Target, papillomavirus protein E6: MFWGALLSMERPTSVRDLCMSLKLSLLDLSLACKFCGNNITNIEKLLFDKAGFQLIWRENNAFGCCQYCARVCSVVEQCFGSHRHLTSEELVNVTKTLQQLSLRCLGCLSILSEADKELCAELNDFSVVRGKTRGLCSLCRLPP

Starting design, a 64-residue minibinder: MEDFEDAHNYLAIFFRIYKEQFKKNKKKYLKKLSKKFSPKEFKRVKKILRIFFNEYGDDDDDFD

The predicted pose of the binder on its target:
């Protein structure tokens, strides 16, 4: 039963599923960023789900991550973990299965689109951060 | 090839792994981070890191 499976779900991990569970619209949901405490804007709620992030649960409270703190997390990871360019040999392997790979943006951690992955491969500018392959999304390629 | 990422709790997992390394080299890592942000942004970043470490370990006031 589809409805029975929904009722037995664990805590929601997306903003969309949280809204469904609470019977709230996205506009009525109040969601705080776990890292800075600021309210997450309605646009940021959509971007959170589009980025493929999961809600953080502490006791009975759900928290998200705002766009600024997601960028901070990426920079911290690069500073504390290893960071290098993808080798030419690794690029060959990555491009063989590129369409099946789910890769995140180096700058904002959002899941890369197919076009983003293709451009990274063409430019040969994938990075490896903490053992994970990263590339720039179209927004993070824009000059500051 | 295991390149996809489950992103929730991302920074918390990262800091749990590197907690002792960061504590022993705090000024080094803060200096590296300060080069990635403007001075005004870095003040905010330091507050974020303090909250983060408080949840997952030591309550250290050296940041401020």

The site on E6 centers on a helical stretch carrying Y68, C69, V72, C73, V75, V76, E77, C79 and F80. Around it lie loops bearing K34, F35, C36, Q54, L109 and R130, and strand residues such as I56 and R58. The binder starts with helices 2, 3 and 4 against this surface. Every structure and change in binding described here comes from computation, and none is confirmed by measurement. All mutations are in the binder, and each variant is compared with the parent sequence, the best design up to that point.

With H8F in helix 1 and L49Q in helix 4, would the binder be predicted to hold the target more firmly?

Result: No, far less firmly in the prediction. In the parent sequence, H8 only grazes the target's Q54 and L55, and L49 has no lasting contact with it. The variant cannot be placed reliably on E6. Lost contacts hardly explain this, and either mutation could be responsible.

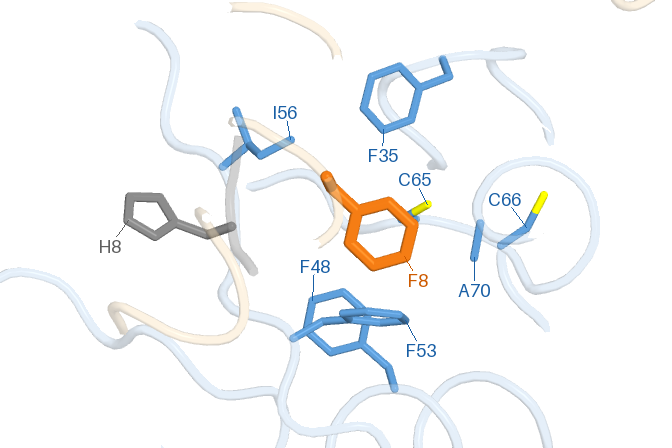
H8F, with the variant laid onto the earlier pose near the target's F48, F53 and I56; in close-ups the old side chain is gray, the new one orange and target residues blue. Here and below, any dashes link polar atoms that lie close in one sampled model; the text follows the consensus of the predictions, so the two can differ.

If L49Y is made alone, is the binder expected to lose grip?

Result: Yes, its predicted grip loosens greatly, and again no dependable pose emerges. Since L49 makes no regular contact with E6, it may instead support the binder's own fold, a job for which both polar glutamine and bulky tyrosine could be unsuited.

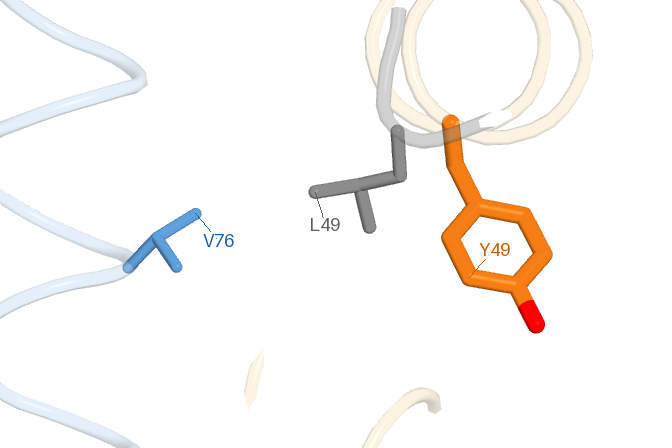
L49Y beside the target's V76.

True or false: a variant with Y10F in helix 2 and Y29F in helix 3 is predicted to outbind the parent sequence.

Result: True, it is predicted to bind better. Each mutation removes a hydroxyl and keeps the ring. Y10 hydrogen-bonds to the target's E77 and R134, whereas F10 lies against its R104 and L109. F29, like Y29, rests on the target's F80. The binder shifts, and its D6 gains a salt bridge to the target's R58 while its E55 loses one to K34. Nonpolar packing may suit position 10 better than hydrogen bonding, although neither mutation is tested alone. Both join the parent sequence.

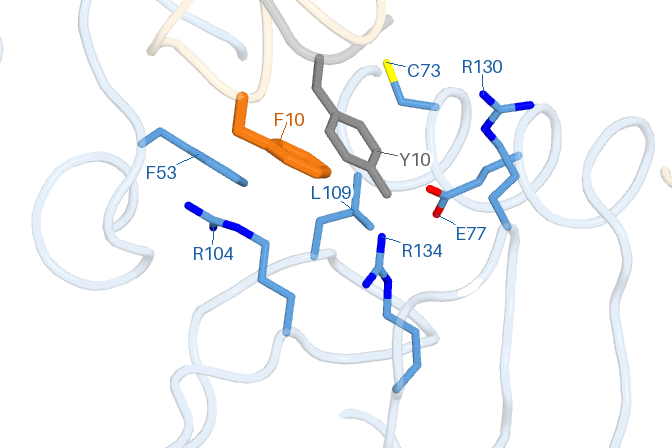
Y10F among the target's E77, R104, L109 and R134.

True or false: L33Y, in helix 3, is predicted to bind less tightly than the parent sequence.

Result: True, far less tightly in the model. L33 nestles against the target's V75, V76 and C79, while the tyrosine variant finds no convincing pose. A long, rigid ring with a polar tip probably cannot fit where leucine meets this nonpolar helix face.

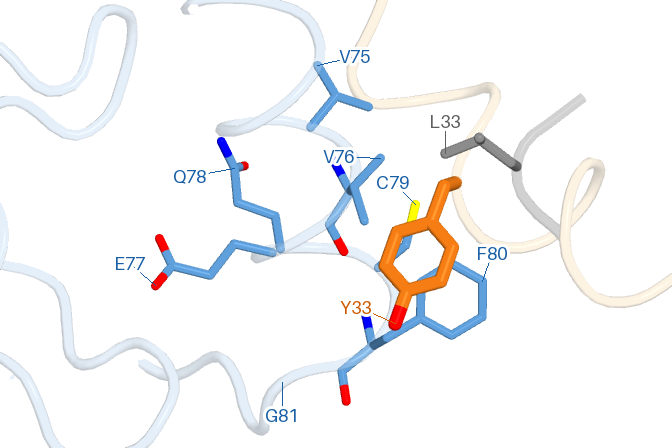
L33Y, with the variant laid onto the earlier pose by the target's V75, V76, C79 and F80.

Would E5L, in helix 1, give a firmer predicted hold?

Result: No, the modelled hold is about as firm as before. E5 just brushes the target's W57, and L5 finds no stable partner. The salt bridge from binder D6 to target R58 disappears at no evident cost. In this pose position 5 seems to contribute little, and E5 stays.

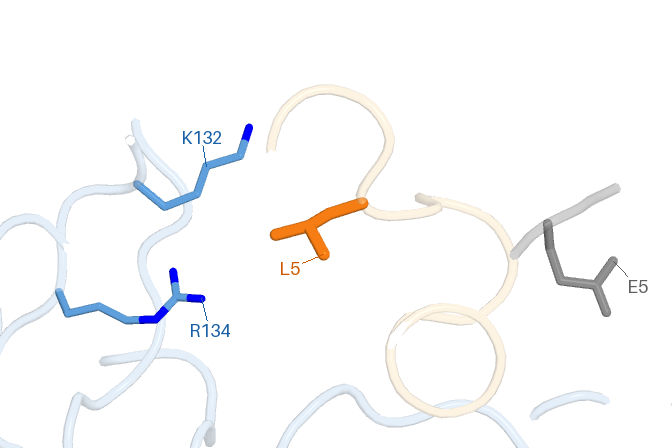
E5L, with the old binder laid onto the new pose near the target's K132 and R134.

If helix 2 carries I17Y, does the predicted grip loosen?

Result: No, the predicted grip stays about the same. Isoleucine and tyrosine both lean on the target's R130, so the larger ring finds no new partner. Elsewhere, binder E55 regains its salt bridge to the target's K34 as D6 loses its own to R58. The mutation is not kept.

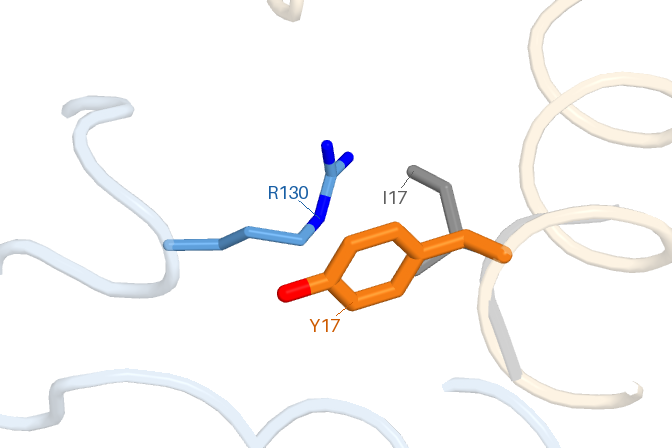
I17Y beside the target's R130.

True or false: D3T, in the loop at the binder's N-terminus, should outperform the parent sequence in modelled binding.

Result: False, it is predicted to underperform. Neither side chain keeps in touch with E6, so direct contacts offer no explanation. The pose moves, with binder D6 leaving the target's R58 and L33 leaving V75, although E55 reaches K34. Removing the negative charge may act indirectly.

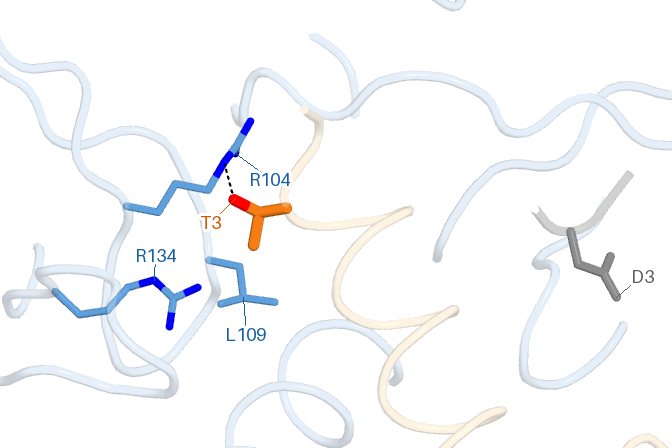
D3T, with the old binder laid onto the new pose near the target's R104, L109 and R134.

True or false: E2D in that same loop, together with I48L in helix 4, weakens predicted binding.

Result: True, the variant is predicted to bind less tightly. E2 forms a salt bridge with the target's R11, which the shorter D2 does not maintain. I48 sits against the target's F35, C36, Y68 and C69, and L48 keeps these except F35. The binder also shifts, losing the hydrogen bonds from its N9 to the backbone of the target's Q54 and L55. Either mutation may contribute.

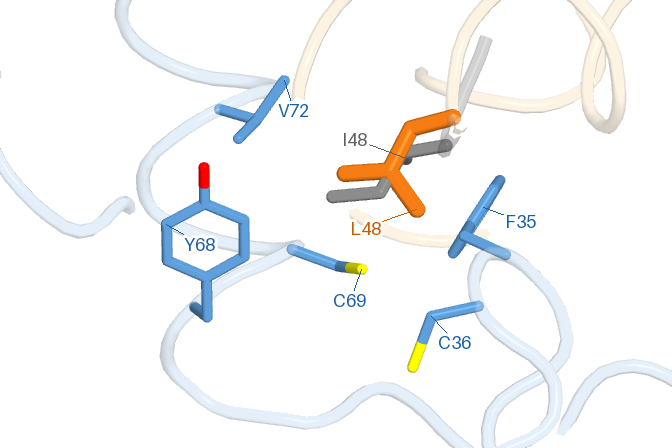
I48L among the target's F35, C36, Y68 and C69.

With Y18P in helix 2 alongside I48L, would the modelled hold be firmer?

Result: No, it is predicted to be far weaker. Y18 contacts the target's V76, E77 and F80 and hydrogen-bonds to its R130, and P18 keeps none of this. Proline also lacks the backbone NH that a helix needs. L48 here touches the target's F35 and V72 but leaves Y68, and the shifted pose brings binder R16 near the like-charged target R130. Proline is a plausible cause, but the leucine may share the blame.

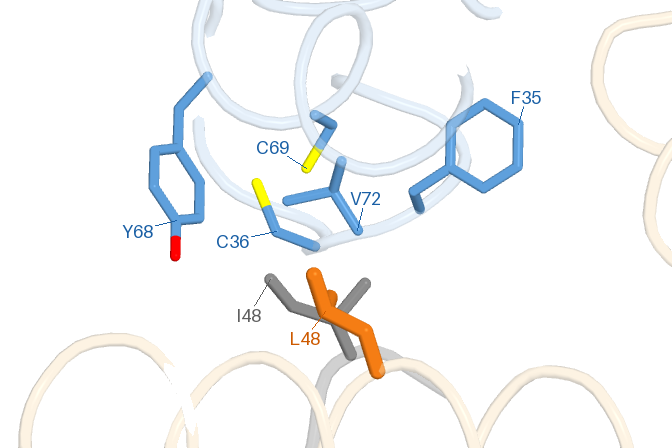
I48L with the target's F35, C36, Y68, C69 and V72.

If F10N in helix 2 is combined with R44M in helix 4, is the binder expected to lose grip?

Result: Yes, the predicted grip loosens greatly, and no trustworthy pose remains. In the parent sequence, F10 presses on the target's R104 and L109, and R44 lies along its Y68. Small, polar asparagine cannot supply a ring's nonpolar surface, and methionine lacks arginine's charged, flat tip. Their separate effects are unknown.

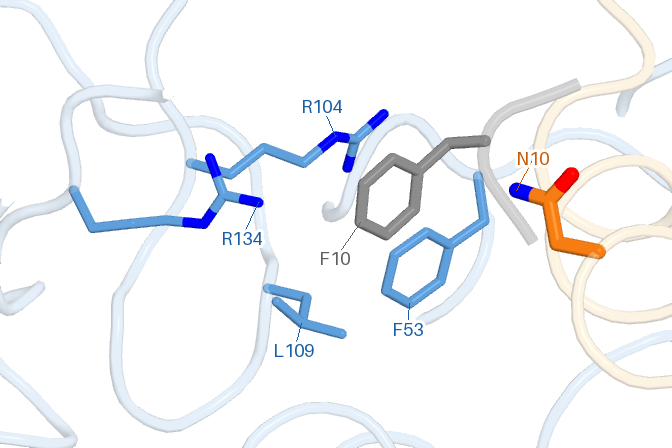
F10N, with the variant laid onto the earlier pose near the target's F53, R104 and L109.

True or false: L11Y with F14Y, both in helix 2, is predicted to beat the parent sequence at binding.

Result: False, its predicted binding is poorer. L11 meets the target's F35, F53 and C65, and F14 meets its C73, V76 and E77. Neither tyrosine settles against E6, and the binder moves. Burying a hydroxyl without a partner is costly, and position 11 also gains bulk, so this largely nonpolar patch may be rejecting one or both.

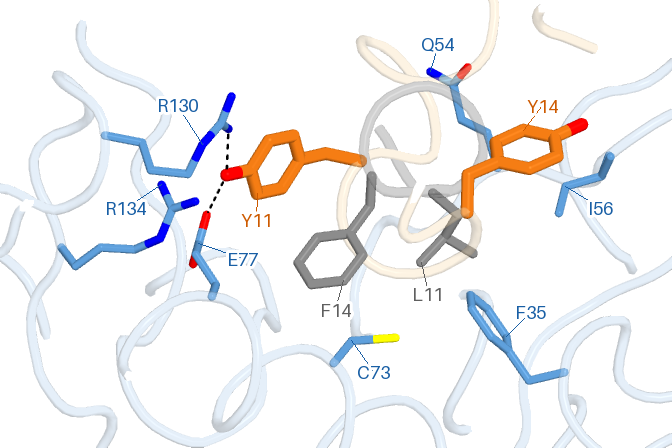
L11Y and F14Y with the target's F35, I56, C73 and E77.

True or false: Y18L binds less tightly than the parent sequence in the prediction.

Result: True, predicted binding weakens. L18 keeps the target's V76 but gives up E77, F80 and R130, including the hydrogen bond. Binder Q21 picks up the target's F80, while L33 loses V75. Leucine suits a helix, so the likelier problem is that it covers less surface than an aromatic ring.

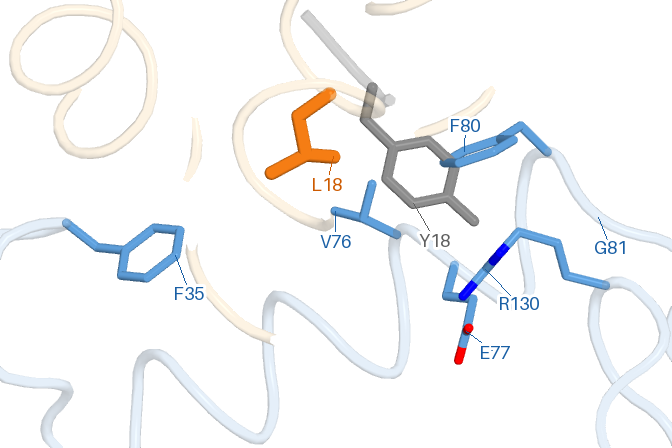
Y18L near the target's V76, E77, F80 and R130.

Would D3E make the predicted hold any firmer?

Result: No, it is modelled as about equally firm. E3, like D3, has no persistent contact with E6, though binder L33 adds one with the target's F80. Set beside D3T, this suggests that charge matters more than length at position 3. D3 remains.

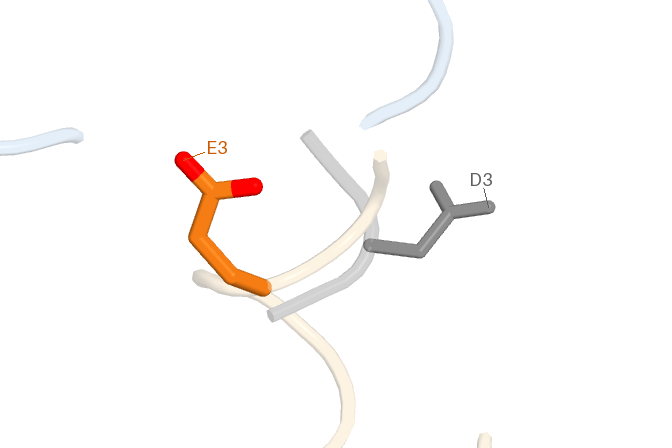
D3E, with the old binder laid onto the new pose and no target residue close enough to draw.

If K36E in helix 3 is paired with R44F in helix 4, does the modelled grip loosen?

Result: Yes, the predicted loss is large. Yet E36 still touches the target's V75 and C79, and F44 still touches its Y68, so the contacts do not account for it. The pair removes two positive charges and adds a negative one, which might disturb electrostatics within the binder or across the interface.

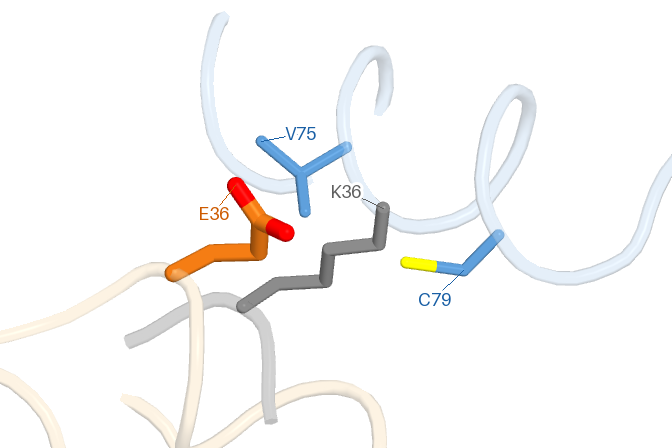
K36E beside the target's V75 and C79.

True or false: I51N in helix 4, with E55D in the following loop, is predicted to outperform the parent sequence.

Result: True, predicted binding improves. I51 simply rests on the target's C36, whereas N51 hydrogen-bonds to the backbone of its F35. E55 has no lasting partner in the parent sequence, but D55 makes a backbone hydrogen bond with the target's K34. Short polar residues seem suited to this loop's exposed backbone. Meanwhile, binder D6 trades the target's R58 for R104 and R130, and N9 loses its backbone partners. The credit cannot be divided, and both mutations are carried forward.

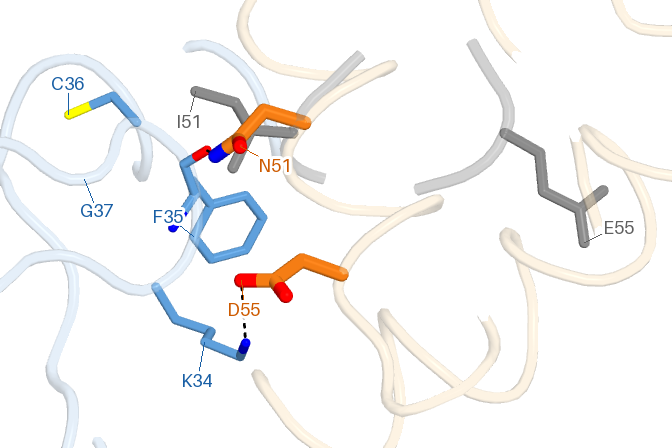
I51N and E55D along the target's K34, F35, C36 and G37.

True or false: F29L with I48W gives weaker predicted binding than the parent sequence.

Result: True, far weaker in the model. L29 keeps the target's F80 and adds C79. W48 keeps the target's F35 and C69 but exchanges C36 and Y68 for V72 and C73, and binder D6 loses its new partners. Tryptophan may be too large to sit where isoleucine does, although F29L could also be costly.

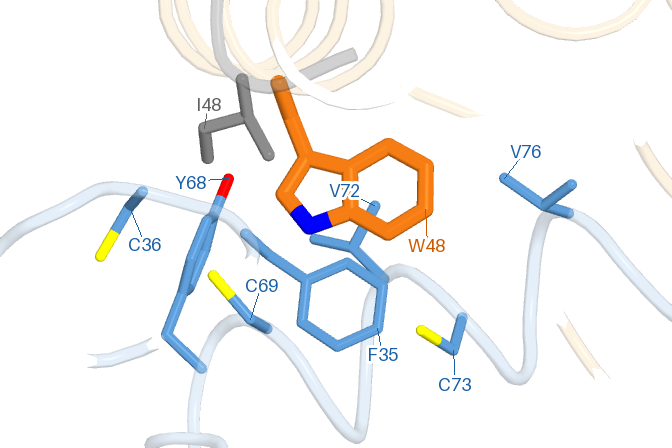
I48W among the target's F35, C36, Y68, C69, V72 and C73.

With Y18F, would the binder be expected to hold on more firmly?

Result: Yes, more firmly in the prediction. Y18 lies against the target's V76, E77 and F80, while F18 keeps V76 and turns to F35 and C73. Without its hydroxyl, the ring can apparently enter a more nonpolar spot, and it offers bulk that leucine lacks. As the pose adjusts, binder E5 pairs with the target's R11, D6 returns to R58, and N9 again bonds to the Q54 backbone. Y18F joins the parent sequence.

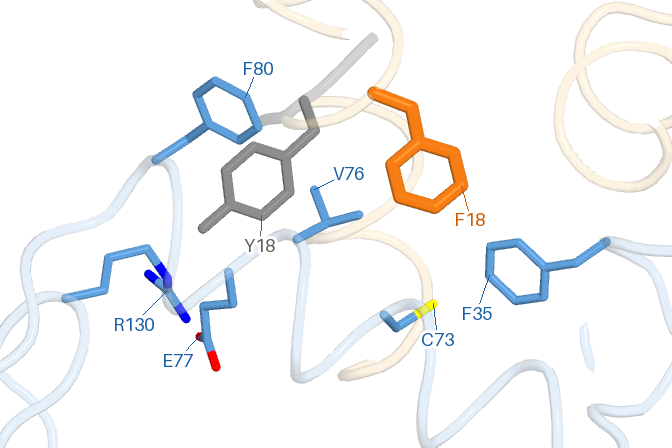
Y18F among the target's F35, C73, V76, E77 and F80.

If I48L is now made alone, is the binder predicted to lose grip?

Result: Yes, its modelled grip loosens greatly. L48 keeps the target's C36 and C69 but loses F35 and Y68. Binder F14 also loses the target's F35, and N51 loses both its hydrogen bond and its contact with C36. Leucine and isoleucine are the same size, so branching close to the backbone probably provides the fit and helps seat the neighbors.

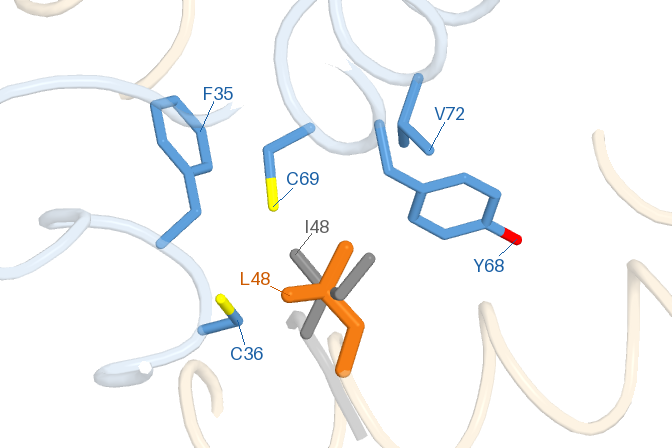
I48L amid the target's F35, C36, Y68 and C69.

True or false: E5D should outperform the parent sequence in predicted binding.

Result: False, it is predicted to underperform by a wide margin. E5 now forms a salt bridge with the target's R11, whereas D5 only skims its K132. Binder D6 also loses the target's R58, and F29 loses V76. Aspartate may be too short to reach R11, and it favors helices less than glutamate does. The earlier tolerance of E5L comes from a pose without this bridge.

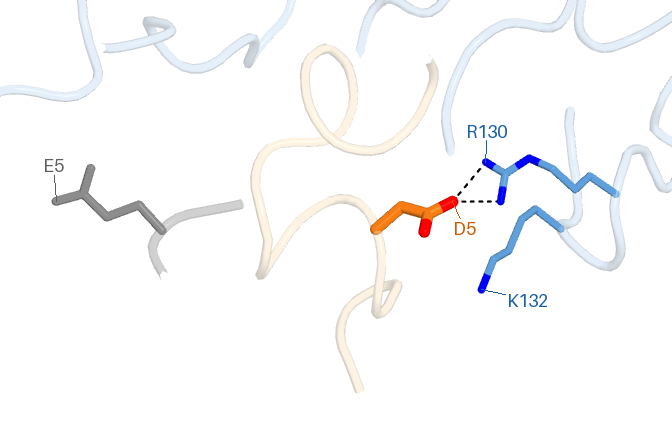
E5D, with the old binder laid onto the new pose near the target's R130 and K132.

The best design overall carries Y10F, Y18F, Y29F, I51N and E55D. It is predicted to bind far better than the starting design, with a confidently modelled interface.

Final design: MEDFEDAHNFLAIFFRIFKEQFKKNKKKFLKKLSKKFSPKEFKRVKKILRNFFNDYGDDDDDFD

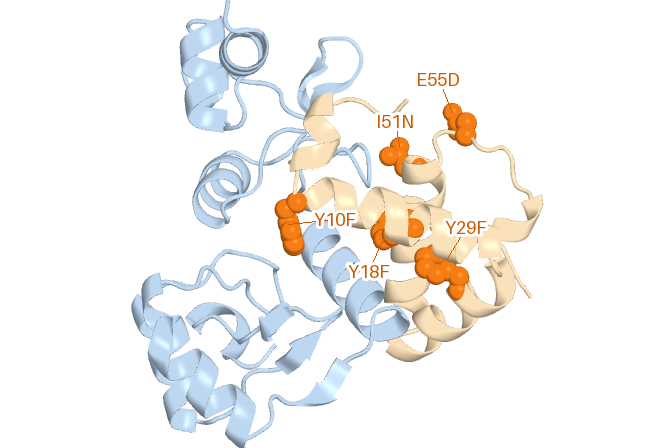
The final complex, with the target in pale blue, the binder in pale orange and the side chains that differ from the start as orange spheres.

For this target, the predictions favor a nonpolar center built on the binder's helix 2. F10, L11, F14, F15 and F18 together cover the target's F35, F53, I56, C73, V76 and L109. Phenylalanine is preferred at 18, while its advantage over tyrosine at 10 and 14 rests on paired mutations. In helix 3, F29 and a compact L33 meet the target's V76 and F80. In helix 4, position 48 favors isoleucine against the target's F35, C36, Y68 and C69.

At the edges, the predictions favor polar side chains of the right length: glutamate at 5 for the target's R11, and asparagine at 51 for the backbone of its F35, introduced together with aspartate at 55. They also support keeping an acidic residue at 3, leucine at 49, and the K36 and R44 pair. They argue against tyrosine at 33 or 49, tyrosines at 11 and 14 together, leucine or proline at 18, leucine or tryptophan at 48, and aspartate at 5, though the proline and tryptophan are only seen alongside other mutations.